Q: The target is an alpha/beta hydrolase from Hymenobacter: MPDQHTTMVVASNDWGNMSYSLYQARVLATAGYRVLLFDYRGFGHSAAFAINPNQLYYPEFATDLGTALAEARRQSPRQRVGIIGFSMGTILGAKVAATTRCDFLITDSYLADPQALVAYYQRVRPERPLTLPADAATYTSVAPRVSCPWLFIAGTEDKAASPTDSLTTAHAARKGQRREVLVVPCGHLGDMEKLTEK

The starting binder is a nanobody, numbered sequentially along its chain: QVQLQESGGGLVQAGGSLRLSCAASGRTSSISSMGWFRQAPGTEREFVAAIATFFGFPYYADSVKGRFTISIDKAKNTVYLQMNSLKPEDTAVYYCAAEELTPGPTIYYYWGQGTQVTVSS

In silico complex, binder last:
């Protein structure tokens, strides 16, 4: 995988702004990957879209990611083209990989259960309750349909997206589904968390 | 079931380079990642770097980012740690480790015997 024949489309975390993705893009490019960044609708230079900051994700962001993936494939028709998702972006990455041609999926801080995340944030920051879109009700059907090679990066100290989500989902791979886990000693989005603190 | 054989340690002056190797043998098909930990006298073993074996995706501890590079040769089941710009604080026994994906939430590690890296001032 780590060669100039591989392109990754970055599904960034909660806020979709490319600035959070720039450090990860440099790390991935140094490792030999080509990296495509984009802004979800409502962020950066992309089309306007009303965002509730307490909603975890929007189905429209999965559409935007699917569009970015299609463009990456058009630009690089002979390369392996896949998705790397971070936190909220793991939900979008899994949804797109389950329904669209995707050569691989990498999830950092994978979220297997959005309802459990709502409960977690209710405990740790009750002043800003987390909400979900209606399509979260069918999210449990997504992971079984992801048949491309899938790498999970899981932090041992991650309280929001525990390694159990990644380990359990990787172990549930069906015949013909390749799933691997890289467990690392970090919290939720290890490197990325330093960039989001003010 | 999995044996790890390290090589490439030694003595080097600060600013120098070393390359560690770790060859895996045995039942390697269940190994999802390989990497390196290190331990200096009187300290706990600390994470250095790891790489996913199929994906070749690397992850580094903050203390070594930009100086160390982990890579894998899948055909040989061998992982390498290229250590550049070495500092005296990098002095430690370096252990190769492999993570096995097991049924359930438990992570199982295989360990090598360790190789000494000594960086003189």
């Amino acid at each position: 995988m780590p060669d100039q024949h591989t392109t990754m489309v970055v599904a960034s975390n909660d806020w979709g702004n490319m600035s959070y993705s720039l450090y990860q893009a440099r790390v991935l490019a140094t490792a030999g990957y080509r990296v495509l960044l984009f802004d979800y609708r409502g962020f950066g230079h992309s089309a306007a879209f009303a965002i509730n900051p307490n909603q975890l994700y929007y189905p429209e962001f999965a559409t935007d990611l699917g569009t970015a993936l299609a463009e990456a494939r058009r630009q690089s028709p002979r390369q392996r083209v896949g998705i790397i998702g971070f936190s909220m972006g793991t939900i979008l990455g899994a949804k797109v990989a389950a329904t669209t041609r995707c050569d691989f999926l990498i999830t950092d801080s994978y979220l297997a259960d959005p309802q459990a995340l709502v409960a977690y944030y209710q405990r740790v920051r009750p002043e800003r309750p987390l909400t979900l879109p209606a399509d979260a009700a069918t999210y449990t059907s997504v992971a079984p349909r992801v048949s491309c090679p899938w790498l999970f990066i899981a932090g041992t100290e991650d309280k929001a997206a525990s390694p159990t989500d990644s380990l359990t989902t990787a172990h549930a791979a069906r015949k013909g589904q390749r799933r691997e886990v890289l467990v690392v000693p970090c919290g939720h989005l290890g490197d990325m968390e330093k960039l989001t603190e003010k | 079931q999995v044996q790890l054989q390290e090589s490439g340690g030694g003595l080097v002056q600060a600013g120098g380079s070393l390359r560690l190797s770790c060859a895996a043998s045995g039942r390697t098909s269940s190994i999802s990642s390989m990497g390196w930990f290190r331990q200096a006298p009187g300290t706990e073993r600390e994470f250095v770097a790891a790489i996913a074996t199929f994906f070749g995706f690397p992850y580094y501890a903050d203390s070594v980012k930009g100086r160390f590079t982990i890579s894998i040769d899948k055909a040989k089941n061998t992982v390498y740690l290229q250590m550049n710009s070495l500092k005296p604080e990098d002095t430690a026994v370096y252990y190769c480790a492999a993570e096995e994906l097991t049924p359930g939430p438990t992570i199982y590690y295989y360990w090598g015997q360790g190789t000494q890296v000594t960086v003189s001032s």

Where does it sit?

A: Its CDR2 covers a hydrophobic patch around target I106 and L151, CDR3 meets the helix carrying target L167, and all three CDRs hydrogen-bond to the target strand spanning E180 to V183. All structures and binding changes here are computed, not measured.

Q: The first trial is F54->H + T102->L + P105->M. Binder F54 touches target P149, R178 and E180, T102 grazes H171, and P105 meets T164. Does predicted binding rise?

A: No, it falls sharply. No reliable pose emerges to explain why.

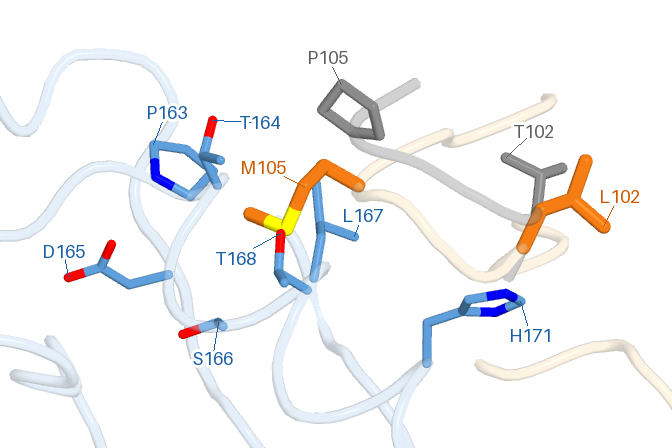
P105->M and T102->L overlaid on the earlier pose near target T164 and H171, with old side chains gray, new ones orange and target residues blue. Here and below, any dashes link polar atoms that lie close in one sampled model; the discussion ignores those that don't recur across predictions.

Q: Is the modelled interaction reinforced by S32->L + A52->R + G104->I? S32 hydrogen-bonds to target V181, A52 touches L151, and G104 brushes the helix.

A: No, it is likely badly undermined, with no dependable pose. The larger residues may crowd the interface.

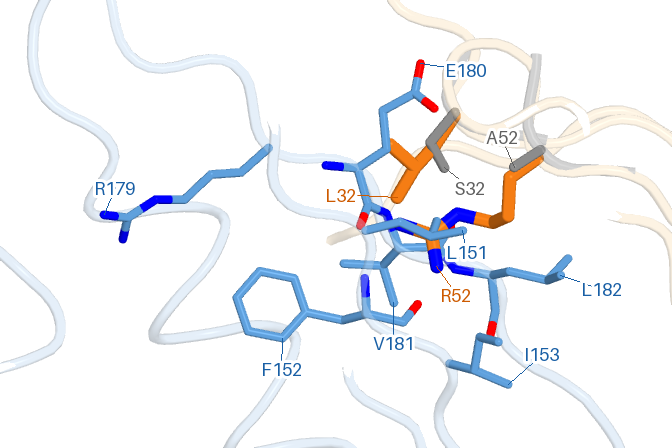
A52->R and S32->L overlaid on the earlier pose near target L151 and V181.

Q: Would weaker binding be expected from A50->G + F54->M + F55->I? A50 grazes target L182, while the phenylalanines cover P149 and its neighbors.

A: Yes, far weaker binding is predicted. The placement becomes uncertain, perhaps through losing both rings.

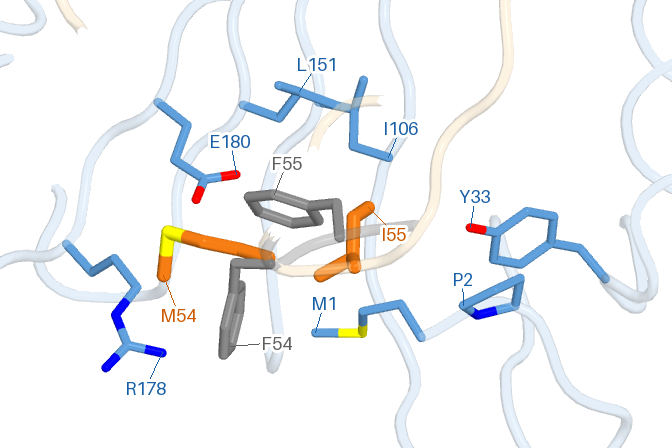
F55->I and F54->M overlaid on the earlier pose near target L151 and R178.

Q: Suppose S32->T + I51->Y + Y59->R are introduced. S32 bonds to target V181, I51 skims L182, and Y59 rests on V184. What happens?

A: Binding is predicted to weaken greatly. Without a trustworthy pose, the cause stays open.

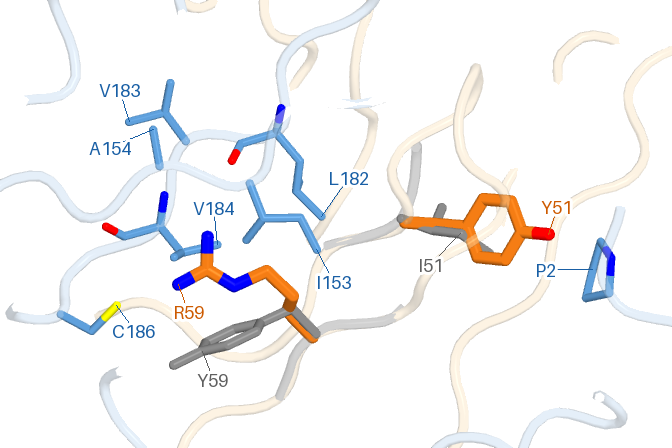
Y59->R and I51->Y overlaid on the earlier pose near target L182 and V184.

Q: Does computed binding rise after A52->L + F54->D + F55->T? These positions cover target L151, P149 and nearby residues.

A: No, it is predicted to fall steeply, and no pose is convincing. Small polar residues plausibly suit this greasy patch poorly.

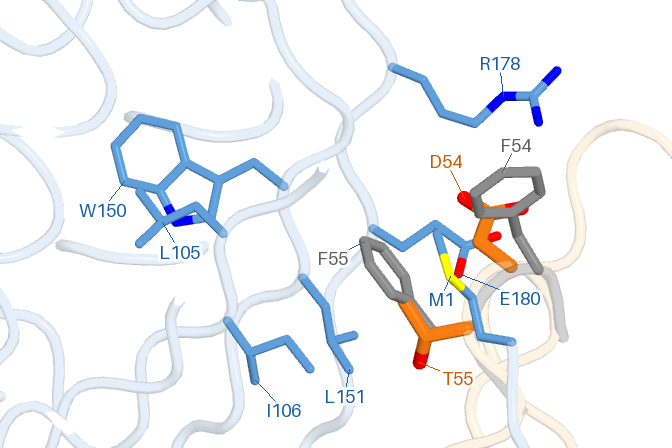
F55->T and F54->D overlaid on the earlier pose near target L151 and E180.

Q: Is the predicted interaction reinforced by F55->W + E99->D + Y109->W? F55 sits in the hydrophobic patch, E99 bonds to the backbone of target V183, and Y109 grazes that valine.

A: No, it is likely severely undermined, again without a settled pose. Tryptophan might overfill the patch, or aspartate fall short of the backbone.

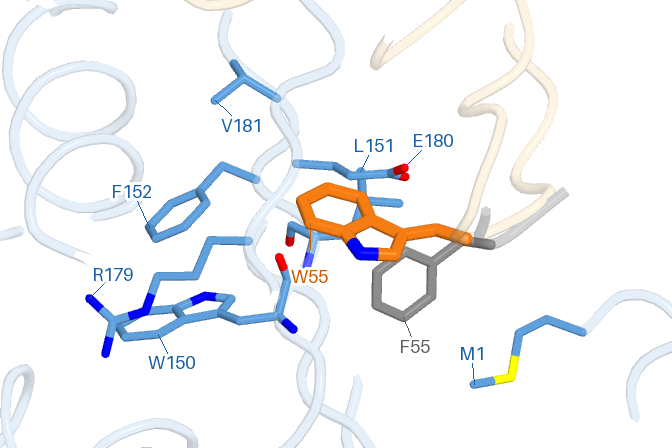
F55->W overlaid on the earlier pose near target W150 and L151.

Q: Would the F54->W + P103->E + Y109->W variant be expected to bind less well? F54 lies against target P149, R178 and E180, P103 against H171, and Y109 just reaches V183.

A: No, better binding is expected, and this becomes the running best. W54 keeps target P149 and R178 and its backbone bond to E180, E103 has no steady contact, and W109 stays marginal. The broader ring at 54 may help, though that mutation is not isolated.

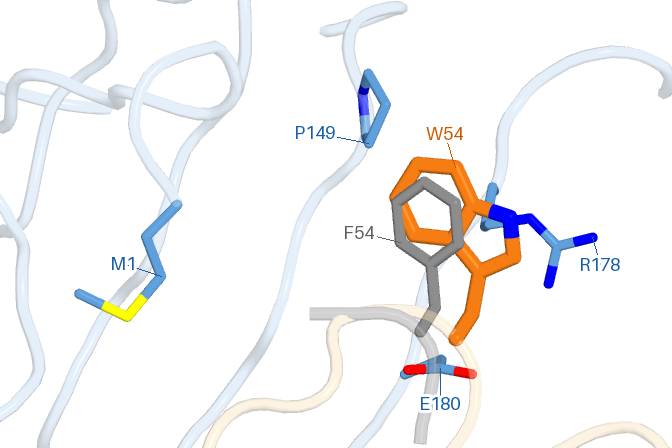
F54->W beside target P149, R178 and E180.

Q: Suppose S30->G + I31->L + T53->V are added. Only T53 has a steady contact, a hydrogen bond to target E180.

A: Predicted binding improves greatly, and all three mutations carry forward. G30 stays free, L31 brushes target E180, and V53 bonds to it through its own backbone. Binder S32 gains packing against target V181, and A50 and Y59 against L182, suggesting a closer fit along the strand.

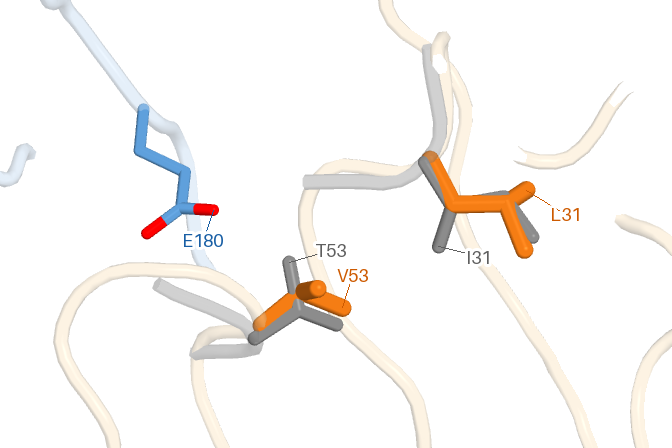
T53->V and I31->L beside target E180.

Q: Does modelled binding rise after E99->R? The glutamate touches target V183 and bonds to its backbone.

A: No, predicted binding falls sharply. R99 still touches the valine but loses the bond, and binder contacts with target V181, L182 and P185 drop away. Arginine's side chain cannot accept a hydrogen bond, which may be the trouble.

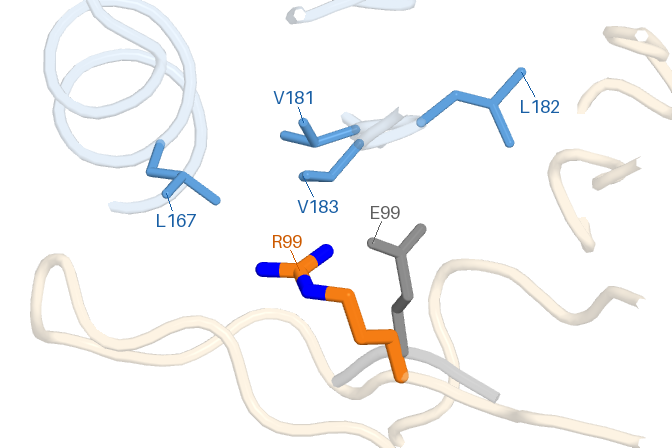
E99->R beside target L167 and V183.

Q: Is the predicted interaction reinforced by E99->Q, at that same contact?

A: Yes, likely reinforced, making a new running best. Q99 keeps both bond and packing, so the contacts alone do not explain it. Glutamine may provide the same reach without the cost of burying a charge.

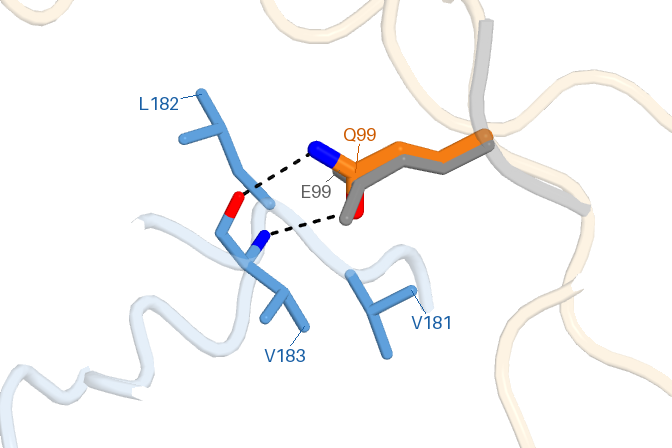
E99->Q beside target V181, L182 and V183.

Q: Is the S32->N + S33->A + W54->F variant predicted to bind less well than the running best? S32 bonds to target V181, S33 touches L182, and W54 covers P149 and R178.

A: Yes, weaker binding is expected. N32 keeps the bond and A33 its contact, but F54 loses target P149 and binder L101 loses V181. Reduced packing may be responsible.

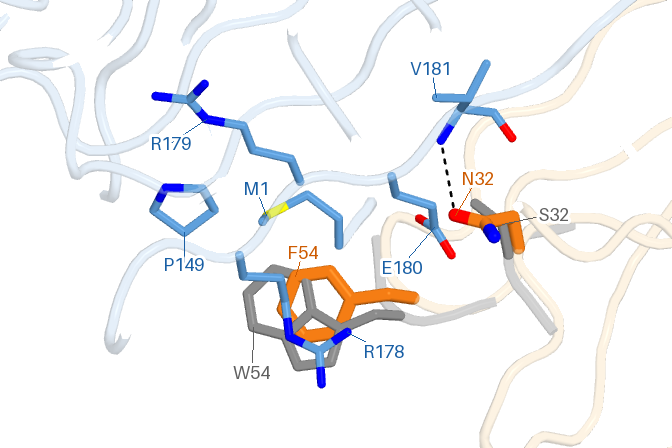
W54->F and S32->N near target P149, R178 and V181.

Q: Suppose S32->R + L101->A + I107->M are introduced. S32 bonds to target V181, while L101 and I107 bridge the target's helix and strand.

A: Binding is expected to weaken greatly. R32 trades its hydrogen bond for a salt bridge with target E180, A101 loses steady contact, and M107 keeps only L167. The charge pair apparently cannot offset those losses.

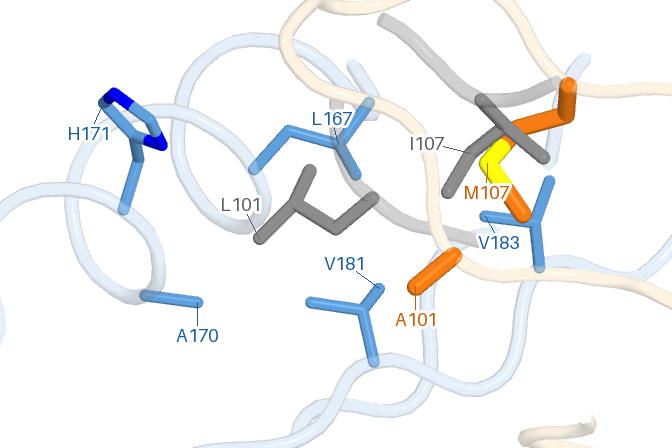
I107->M and L101->A near target L167, H171 and V183.

Q: Does computed binding rise after S33->A alone, next to target L182?

A: No, it is predicted to stay about flat, so serine remains. Alanine keeps the contact, suggesting that the hydroxyl is dispensable and that the earlier loss came from S32->N, W54->F or both.

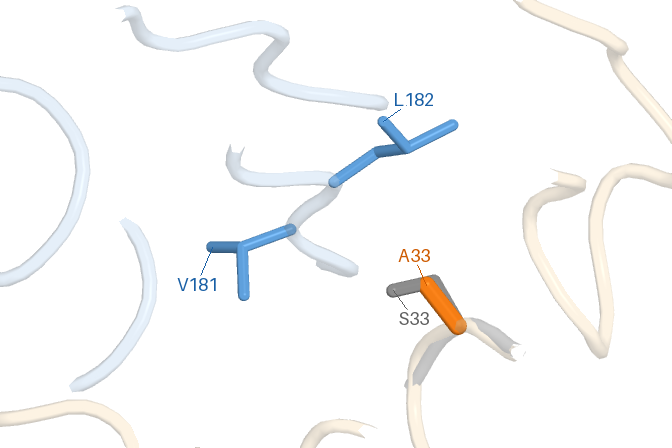
S33->A beside target V181 and L182.

Q: Is the modelled interaction reinforced by P58->R + Y59->R + I107->T? P58 skims target P2 and Y33, Y59 covers I153, L182 and V184, and I107 touches L167 and V183.

A: No, it is likely heavily undermined. R58 has no steady partner, and R59 forms salt bridges with target D108 and D191 but loses I153 and V184. T107 loses target V183. Hydrophobic coverage again seems worth more than charge pairing.

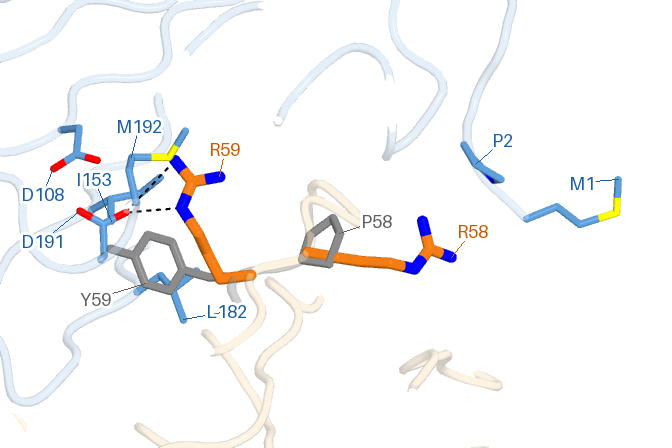
Y59->R and P58->R near target D108, L182 and D191.

Q: Would the S33->G + G56->R + P105->A variant be expected to bind less well? S33 touches target L182, G56 grazes M1 and P2, and P105 rests on L167, T168 and H171.

A: No, comparable binding is predicted, and the running best stands. G33 and R56 make only glancing contacts, and A105 loses target L167. Gains elsewhere, including a backbone bond from binder E103 to target H171, may compensate.

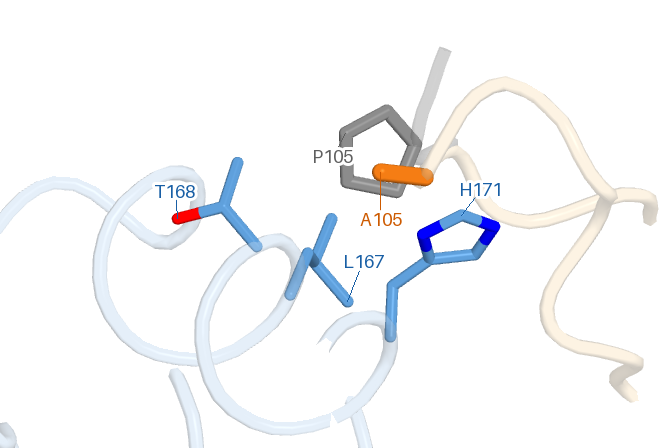
P105->A beside target L167, T168 and H171.

Q: Suppose F55->L + F57->L + P105->V are introduced. F55 covers target F104 and P149 to L151, F57 nestles among residues including L28, I106 and I153, and P105 meets the helix.

A: Predicted binding weakens greatly. The pose shifts: L55 moves to target L28, Y33 and I106, L57 to V27, L28 and F86, and V105 keeps only L167. Binder S32 loses its strand bond. The rings may hold the binder in register.

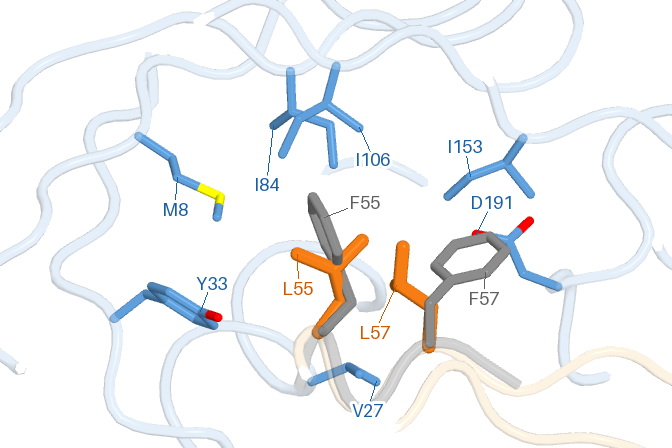
F55->L and F57->L near target V27, Y33 and I106, with the old binder overlaid on the new pose.

Q: Which design is best overall?

A: The one carrying S30->G + I31->L + T53->V + F54->W + E99->Q + P103->E + Y109->W, with a confidently modelled interface and far better predicted binding than the start: QVQLQESGGGLVQAGGSLRLSCAASGRTSGLSSMGWFRQAPGTEREFVAAIAVWFGFPYYADSVKGRFTISIDKAKNTVYLQMNSLKPEDTAVYYCAAQELTEGPTIYWYWGQGTQVTVSS

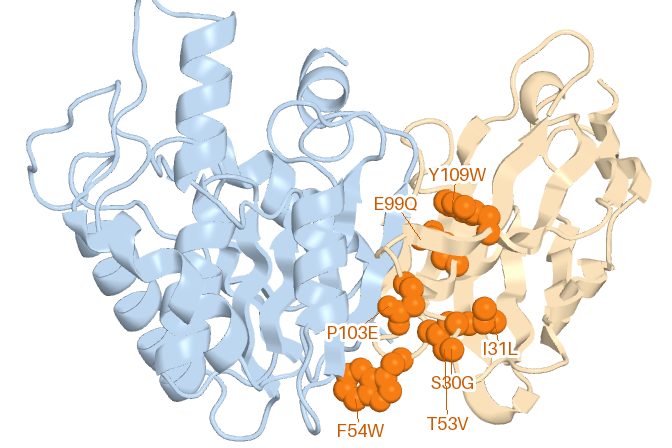
The final complex, target pale blue and binder pale orange, with side chains that differ from the start as orange spheres.

Q: What does this target want from a binder?

A: The predictions favor aromatics at binder 54, 55, 57 and 59 over the target's hydrophobic sheet, and nonpolar L101 and I107 between its helix and strand, though this evidence comes from combined mutations. Along that strand, they favor hydrogen bonds from a small S32, the backbone of binder 53 to 55, and a neutral glutamine at 99, the one individually isolated gain. Binder 33 tolerates alanine. The predictions disfavor arginine at 99, and combinations that shrink the aromatics or trade packing for salt bridges.